# Substitutions in an antibody Fv directed at a mosquito glutathione transferase

Target, glutathione transferase from Culicidae: MIYLVDKYGKDDSLYPRDPQRRAVINQRLFFDMGTLYQRFADYYYPQMFEGAAENPDAYTKIGDALGFLECFLEGQTFVAGGDSLSLADLSLLASLTTFEVAGYDISEFKNVSAWYGRIQKIAPGADLNKSWAEAARPLFDKVKKQQ

Starting Fv: VH: QVQLQQSGPGLVKPSGTLSLTCAVSGASFYHLVDYSWVRQSPGRGLEWIGGILFGRRTFYSPSLKSRVTMSVDQPKNQFSLHLTSVTAADTAVYYCARGDFLGVYWGQGTLVTVSS VL: DIQLTQSPSSLSVSVGDRVTITCRASQATSNGVAWYQQKPGKAPKLLLYATSSLQSGVPSRFSGSGSGTDFTLTISSLQPEDFATYYCQHFGFEGFFGGGTKVEIK

This is the structural model for those sequences.
């Protein structure tokens, strides 16, 4: 997602040059990749691609990761703080769009739900992102039927 | 700006291995991307070789599956294609591509010729 | 495997003409197709995705429709810069291409 800044070239605000701001954005990007989405994949991918049975412990870990995201959003409009959209919001938007298509209910996470609604309306590429995630819906629907 | 820069030899001997690398610049860490390789024989259409879903799961064209391997090196922001046991039928312009929710970005293309 | 058959393989048309290109899938797909434009010596350019959604920066004279096995790209009034080869691609995990349609000046 960092390359998006160069494509839209009119505004560096998605990845500000301030090192403290970049440190928070980078931490959120690593959280998305290494914790939030990884736990989602650990639950869904064995079922989708390997025919494995559901693993309830892996499902619970997704909720724990969303709890961490809920904390990051406490008192914040954007996931990395500050007053504008960043690459961290775009990365997490892509993950949460995939969660939605998979049928994961995020409604108990009030900060996450509110953020998800806001970011979808303002993020560049939100429509294409939704279309990419929807292309995977038949695979997730297959998992739902086997549960 | 985002650029996909291809590298690798443009000439490969029959029965050898075609190896290409695609380096992405102007972007950094994002894990929900689709990487793919596509080829186009002279005067012919586009042929999908395979793709890497979210940097984690590979899918290969059935006609090439026995000979093709694709991989991602996330720290280097690179992804690679290997096609073994090549013949003259594998002569083509090879493109790498990266898909995300802003669009599809293509490498510059590499003509690979299979000749003795 | 989904195989895509494009028709026609070529068209000879004039500036201002309405152009219609079809793509037929070997089996029904709810994912639909993407459409690409390619000019000689250049990489393909995404025009439409998910059958009918217009990519950012693409002129509104391009439109897409279809469902099931039958998909269509339409150019409502051909412009000089639209002479190119057009490809459909399955919009899913396996990105098979159609055979292409060359649109050339009459």

The site is largely helical. The heavy chain covers a hydrophobic patch around target Leu90 and Ala94, the stretch from Asp32 to Tyr37, and the rings of Tyr45 and Phe49. The light chain lies along target Leu128 to Leu139, and both chains meet target Trp132.

All structures and outcomes here are computed predictions, and none is a laboratory measurement. Antibody residues are marked heavy or light and numbered sequentially along each chain. Each design is made from, and compared with, the best so far, called the template.

## 1. Heavy H31G

Heavy His31, in CDR-H1, rests against target Asp32, Met33 and Tyr37. If it becomes glycine, the Fv is predicted to bind far worse, so the starting template stays. No reliable pose emerges. Removing the imidazole probably empties a well-fitted space, and glycine may also loosen the loop.

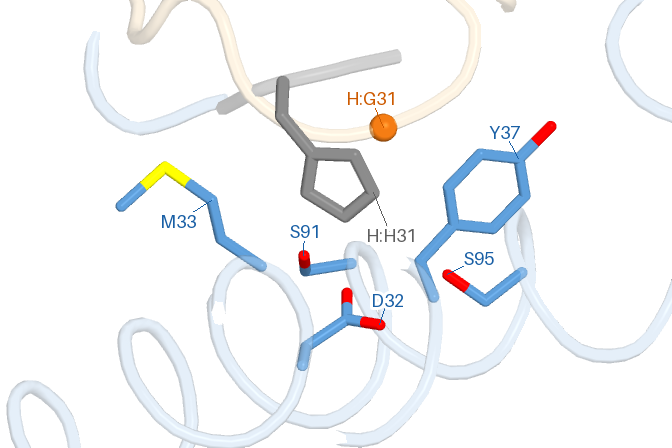
Heavy H31G laid onto the template pose near target Asp32, Met33 and Tyr37, with the old side chain gray, the new residue orange and target residues blue. In every panel, a dashed line is a polar contact in that particular model; the text follows the consensus of the predictions, so the two can differ.

## 2. Heavy G99H

Heavy Gly99, in CDR-H3, has no persistent contact with the target. The computed verdict on histidine here is a gain, and this design becomes the template. Heavy His99 lies against target Trp132, and the meeting of the two rings is a likely source of the benefit. Elsewhere, heavy Arg57 gains a salt bridge to target Glu50, while heavy Phe54 loses its packing against target Tyr45.

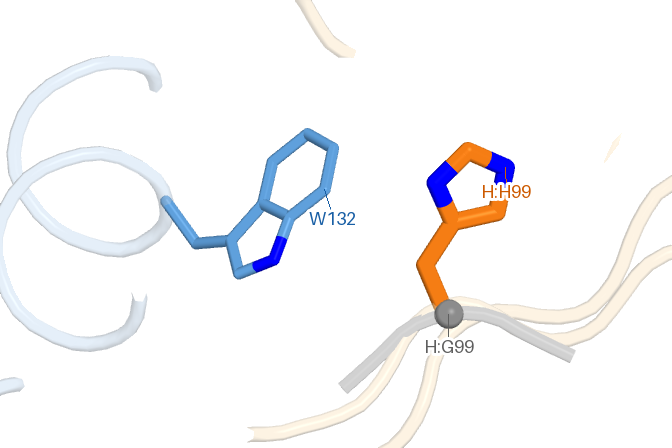
Heavy G99H beside target Trp132.

## 3. Heavy L102F

Heavy Leu102, also in CDR-H3, touches target Tyr8 and Pro124. Substituting phenylalanine helps modelled binding and is carried forward. The ring keeps both partners and reaches target Leu90, suggesting fuller coverage of the hydrophobic patch. Heavy Gly26 and Arg98 gain hydrogen bonds to target Gly9 and Tyr8, respectively, although heavy Phe29 gives up its own contact with target Leu90.

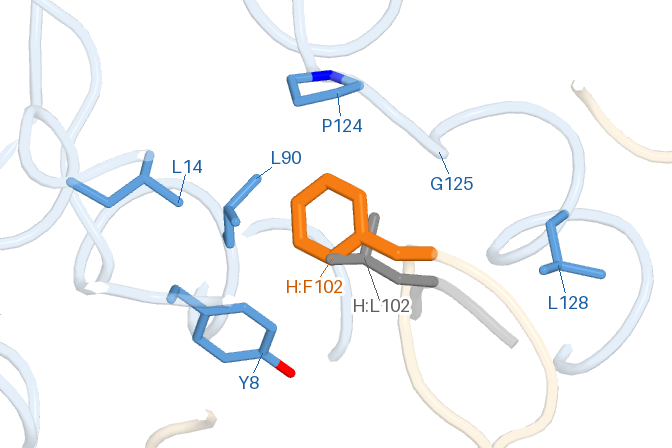
Heavy L102F with target Tyr8, Leu90 and Pro124.

## 4. Heavy A27V

Heavy Ala27, in CDR-H1, sits against target Tyr8. With valine, predicted binding deteriorates sharply relative to the template, which is retained. The pose shifts, heavy Val27 finds no lasting contact, and the hydrogen bonds to target Gly9 and Tyr8 disappear. A beta-branched side chain may fit poorly where a methyl group sufficed.

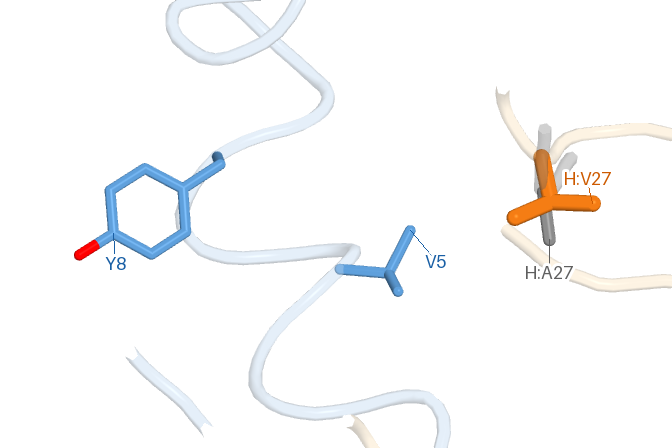
Heavy A27V near target Val5 and Tyr8.

## 5. Heavy S28G

Heavy Ser28 contacts target Leu4, Tyr8 and Leu87 and hydrogen-bonds to the backbone of target Val5. Checked in silico, glycine looks like a downgrade and is not kept. Heavy Gly28 only grazes target Tyr3, Leu4 and Tyr8. The likely cost is having no side chain to offer this surface, for either packing or hydrogen bonding.

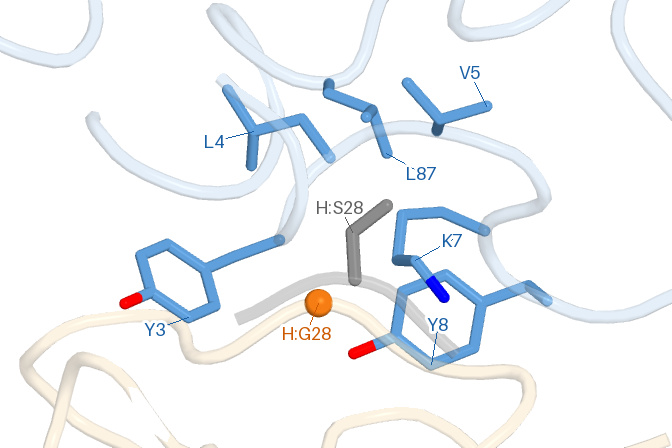
Heavy S28G with target Leu4, Val5, Tyr8 and Leu87.

## 6. Heavy S28L + heavy F102W

Heavy Ser28 sits among target Leu4, Val5, Tyr8 and Leu87, while heavy Phe102 touches target Tyr8, Leu90 and Pro124. Between the template and this variant, the better predicted binder is the template, by a wide margin. The pose moves, placing heavy Leu28 on target Tyr45 and heavy Trp102 on target Met1, Phe30 and Met33. The added bulk may not fit the earlier arrangement, but neither substitution can be blamed alone.

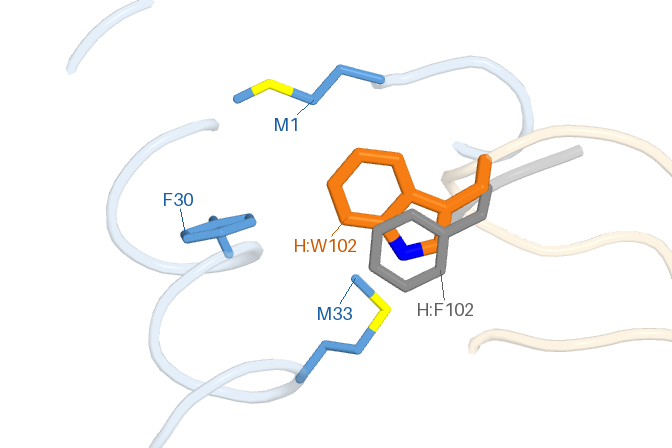
Heavy F102W near target Met1, Phe30 and Met33, with the template laid onto the new pose.

## 7. Heavy F101H

Heavy Phe101, in CDR-H3, nestles among target Leu90, Leu93, Ala94, Gly125 and Asn129. If histidine replaces it, the Fv is expected to bind worse, so phenylalanine stays. Heavy His101 forms a hydrogen bond to target Asn129 but no longer reaches Leu93 or Ala94, and contacts at target Tyr8 and Gly9 also lapse. The polar bond apparently does not repay the lost hydrophobic packing.

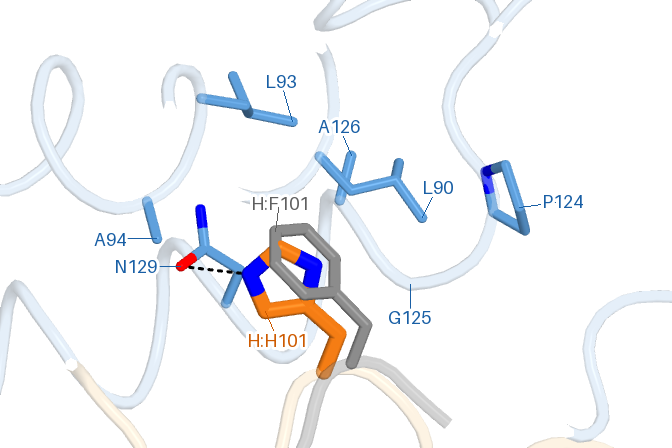
Heavy F101H with target Leu90, Leu93, Ala94 and Asn129.

## 8. Light Y49F + light F91Y

Light Tyr49, a framework residue, touches target Leu128 and Ser131; light Phe91, in CDR-L3, touches target Ser131 and Trp132. The predicted verdict on the pair is a large loss, and the template stands. Both new rings keep those partners, and light Phe49 adds target Asp127, while heavy Arg98 and Asp100 lose contacts with target Tyr8. One hydroxyl is removed and another added, but the contacts do not explain so large an effect.

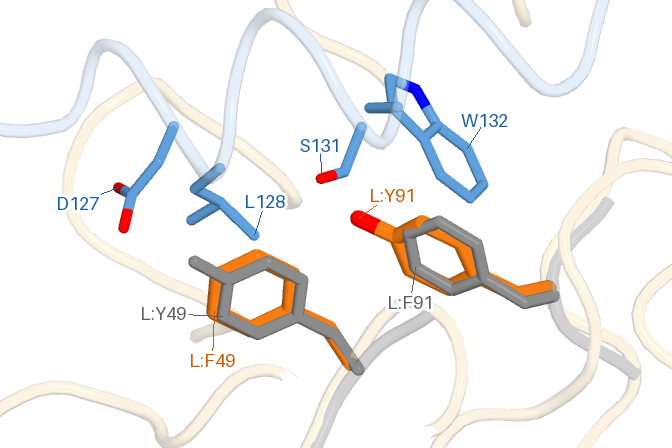
Light Y49F + light F91Y with target Asp127, Leu128, Ser131 and Trp132.

## 9. Heavy A27V + heavy F54N

Heavy Ala27 touches target Tyr8. Heavy Phe54, in CDR-H2, lies against target Phe49, Ala136 and Leu139, and its backbone hydrogen-bonds to target Tyr45. Together the substitutions severely hurt modelled binding and are dropped. The Fv cannot be placed with confidence. Heavy A27V was already very unfavorable alone, so any further cost of losing the aromatic ring is unresolved.

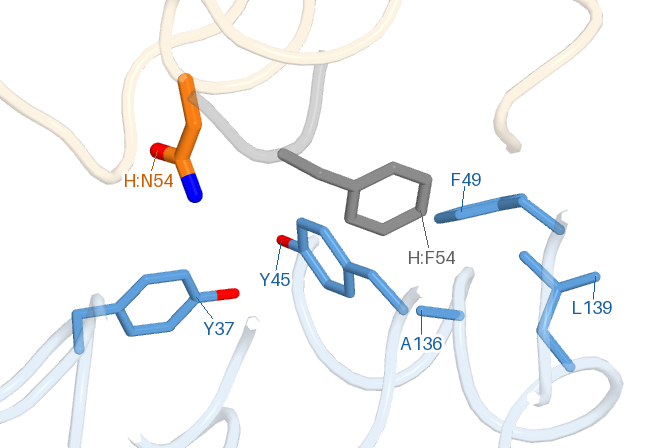
Heavy F54N laid onto the template pose near target Tyr45, Phe49, Ala136 and Leu139.

## 10. Heavy S28F + light F91H

Heavy Ser28 engages target Leu4, Val5, Tyr8 and Leu87, and light Phe91 meets target Ser131 and Trp132. Relative to the template, predicted binding improves, and both substitutions are carried forward. Heavy Phe28 rests on target Leu87, while light His91 keeps its predecessor's partners. Heavy Tyr30, Phe54 and Phe59 gain contacts with target Ala94, Ala135 and Leu139, respectively, as some at target Tyr8, Gly9 and Phe49 are lost. The Fv may settle better against the helices, though the two contributions cannot be separated.

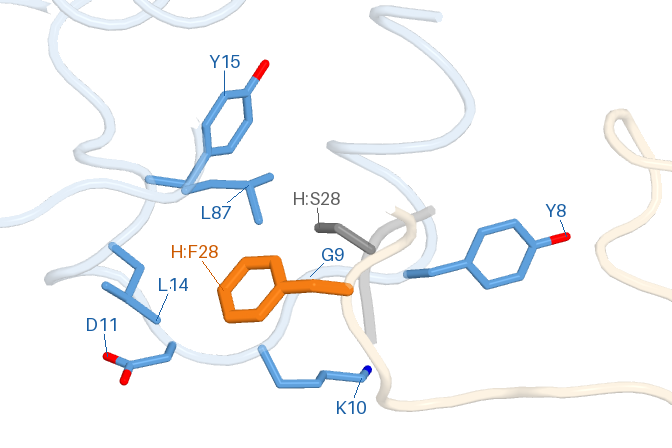
Heavy S28F near target Tyr8, Leu14, Tyr15 and Leu87.

## 11. Heavy D100S

Heavy Asp100 hydrogen-bonds to target Trp132 through its own backbone. In silico, serine looks like a step down, so aspartate remains. The backbone bond survives, and light His91 even gains a hydrogen bond to target Ser131. These contacts do not account for the loss; the carboxylate may help shape CDR-H3.

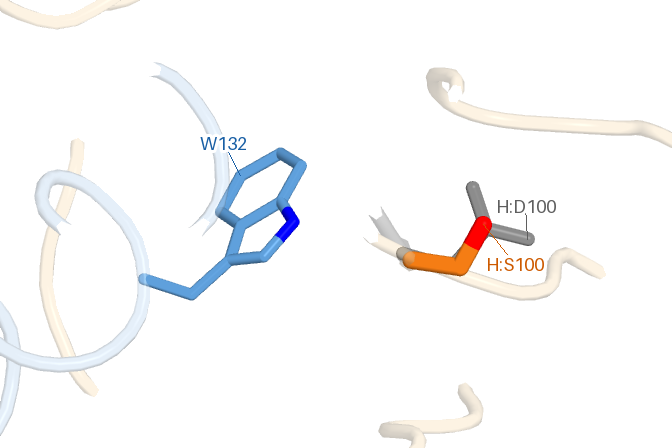
Heavy D100S beside target Trp132.

## 12. Light G92R

Light Gly92, in CDR-L3, just brushes target Ala135. Of the template and the arginine variant, the template is predicted to bind better. Light Arg92 lies against target Trp132 and hydrogen-bonds to its backbone, but heavy Phe54, heavy Phe59 and light Asn31 lose contacts with target Ala135, Leu139 and Glu134. Accommodating the long side chain seems to cost more along this helix than it adds.

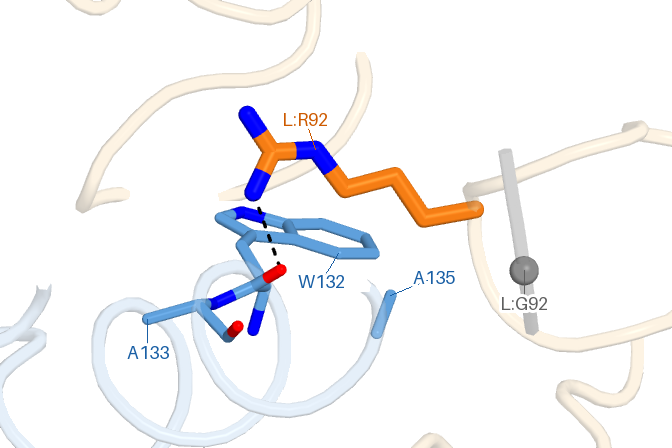
Light G92R near target Trp132, Ala133 and Ala135, with the template laid onto the new pose.

## 13. Light N31I + light H91E

Light Asn31, in CDR-L1, hydrogen-bonds to the backbone of target Glu134, and light His91 touches target Ser131 and Trp132. If both substitutions are made, binding is expected to be far worse, and neither is kept. No dependable pose results. Isoleucine cannot form a side-chain hydrogen bond, and glutamate puts a charge where a ring lay; either could contribute.

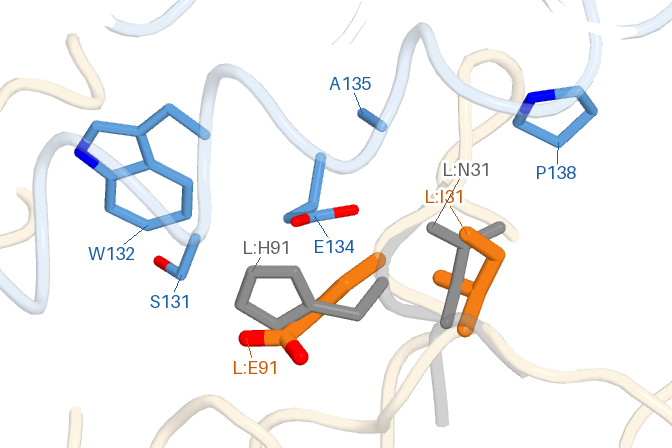
Light N31I + light H91E laid onto the template pose near target Ser131, Trp132 and Glu134.

## 14. Heavy A27M + heavy Y30P

Heavy Ala27 now only skims target Tyr8, while heavy Tyr30 covers target Ser91 and Ala94. The computed verdict is a large loss, leaving the template unchanged. Heavy Met27 has no stable partner, heavy Pro30 touches target Met33, and heavy Phe54 loses its backbone bond to target Tyr45. Proline removes a ring from the helix surface and may distort CDR-H1, but methionine could share the responsibility.

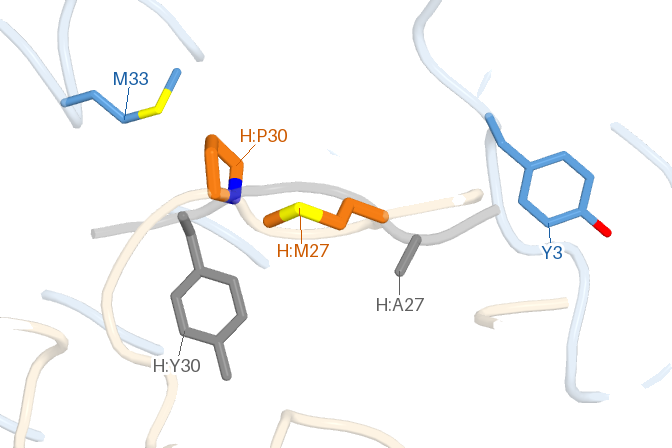
Heavy A27M + heavy Y30P near target Tyr3 and Met33, with the template laid onto the new pose.

## 15. Heavy F101H

In the current template, heavy Phe101 contacts target Leu90, Leu93, Ala94, Gly125, Ala126 and Asn129. Evaluated in this background, histidine again hurts predicted binding and is set aside. Its hydrogen bond now goes to the backbone of target Leu90, and it misses Leu93, Ala94 and Ala126. The same outcome with a different bonding partner suggests that this pocket prefers nonpolar filling.

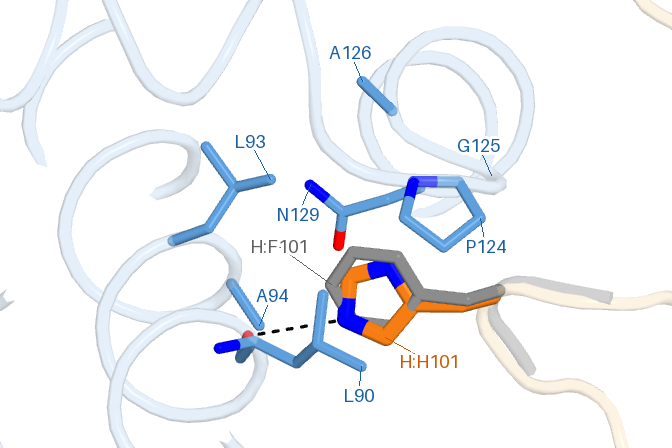
Heavy F101H with target Leu90, Leu93, Ala94 and Ala126.

## 16. Heavy Y30N + heavy F54T

Heavy Tyr30 lies over target Ser91 and Ala94; heavy Phe54 touches target Ala135 and Ala136 and bonds through its backbone to target Tyr45. With both substituted, modelled binding deteriorates greatly, and the template is kept. Heavy Asn30 meets target Leu4 instead, and heavy Thr54 scarcely reaches target Tyr37 and Tyr45. A salt bridge from heavy Arg57 to target Glu50 appears, but seemingly cannot offset the combined loss of two aromatic rings.

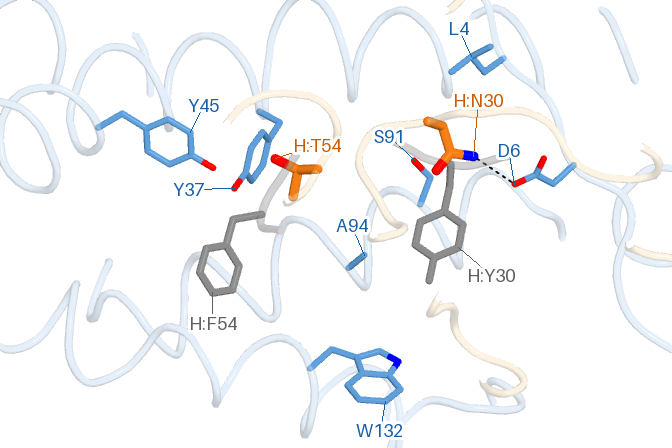
Heavy Y30N + heavy F54T with target Leu4, Tyr37, Tyr45, Ser91 and Ala94.

## The best design and what the target favors

The best is design 10, which carries heavy S28F + G99H + L102F and light F91H. It has a confidently modelled interface and is predicted to bind far better than the starting Fv.

Final Fv: VH: QVQLQQSGPGLVKPSGTLSLTCAVSGAFFYHLVDYSWVRQSPGRGLEWIGGILFGRRTFYSPSLKSRVTMSVDQPKNQFSLHLTSVTAADTAVYYCARHDFFGVYWGQGTLVTVSS VL: DIQLTQSPSSLSVSVGDRVTITCRASQATSNGVAWYQQKPGKAPKLLLYATSSLQSGVPSRFSGSGSGTDFTLTISSLQPEDFATYYCQHHGFEGFFGGGTKVEIK

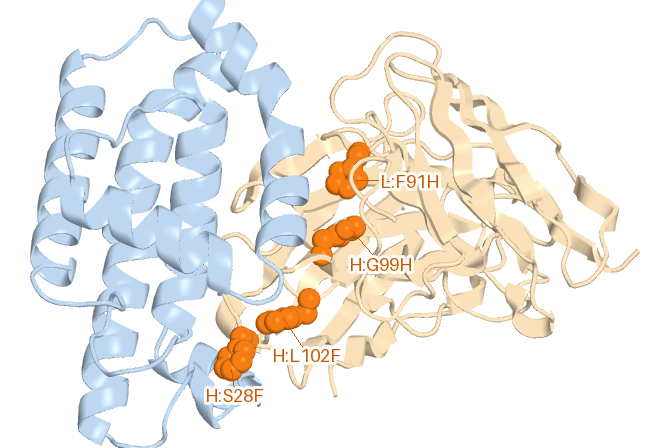
The whole final complex, with the target pale blue, the Fv pale orange and the side chains that differ from the start as orange spheres.

The predictions favor rings spread across the target's helices. The clearest evidence, from single substitutions, supports heavy Phe101 in the pocket at target Leu90, Leu93 and Ala94, heavy Phe102 by target Pro124, heavy His99 against target Trp132, and heavy His31, which in the final model packs against target Met33 and Tyr37 and hydrogen-bonds to Asp32 and Ser95. Aspartate is also preferred to serine at heavy 100. Paired substitutions give less direct support to heavy Phe28, Tyr30 and Phe54, light His91, and a hydrogen-bond donor at light 31.

The predictions disfavor glycine at heavy 28 or 31, histidine at heavy 101, and the larger residues tried at heavy 27 and light 92. Leucine at heavy 28 together with tryptophan at heavy 102 also fares poorly, so bulk alone is not enough. They favor preserving the existing packing over trading it for an extra hydrogen bond or salt bridge.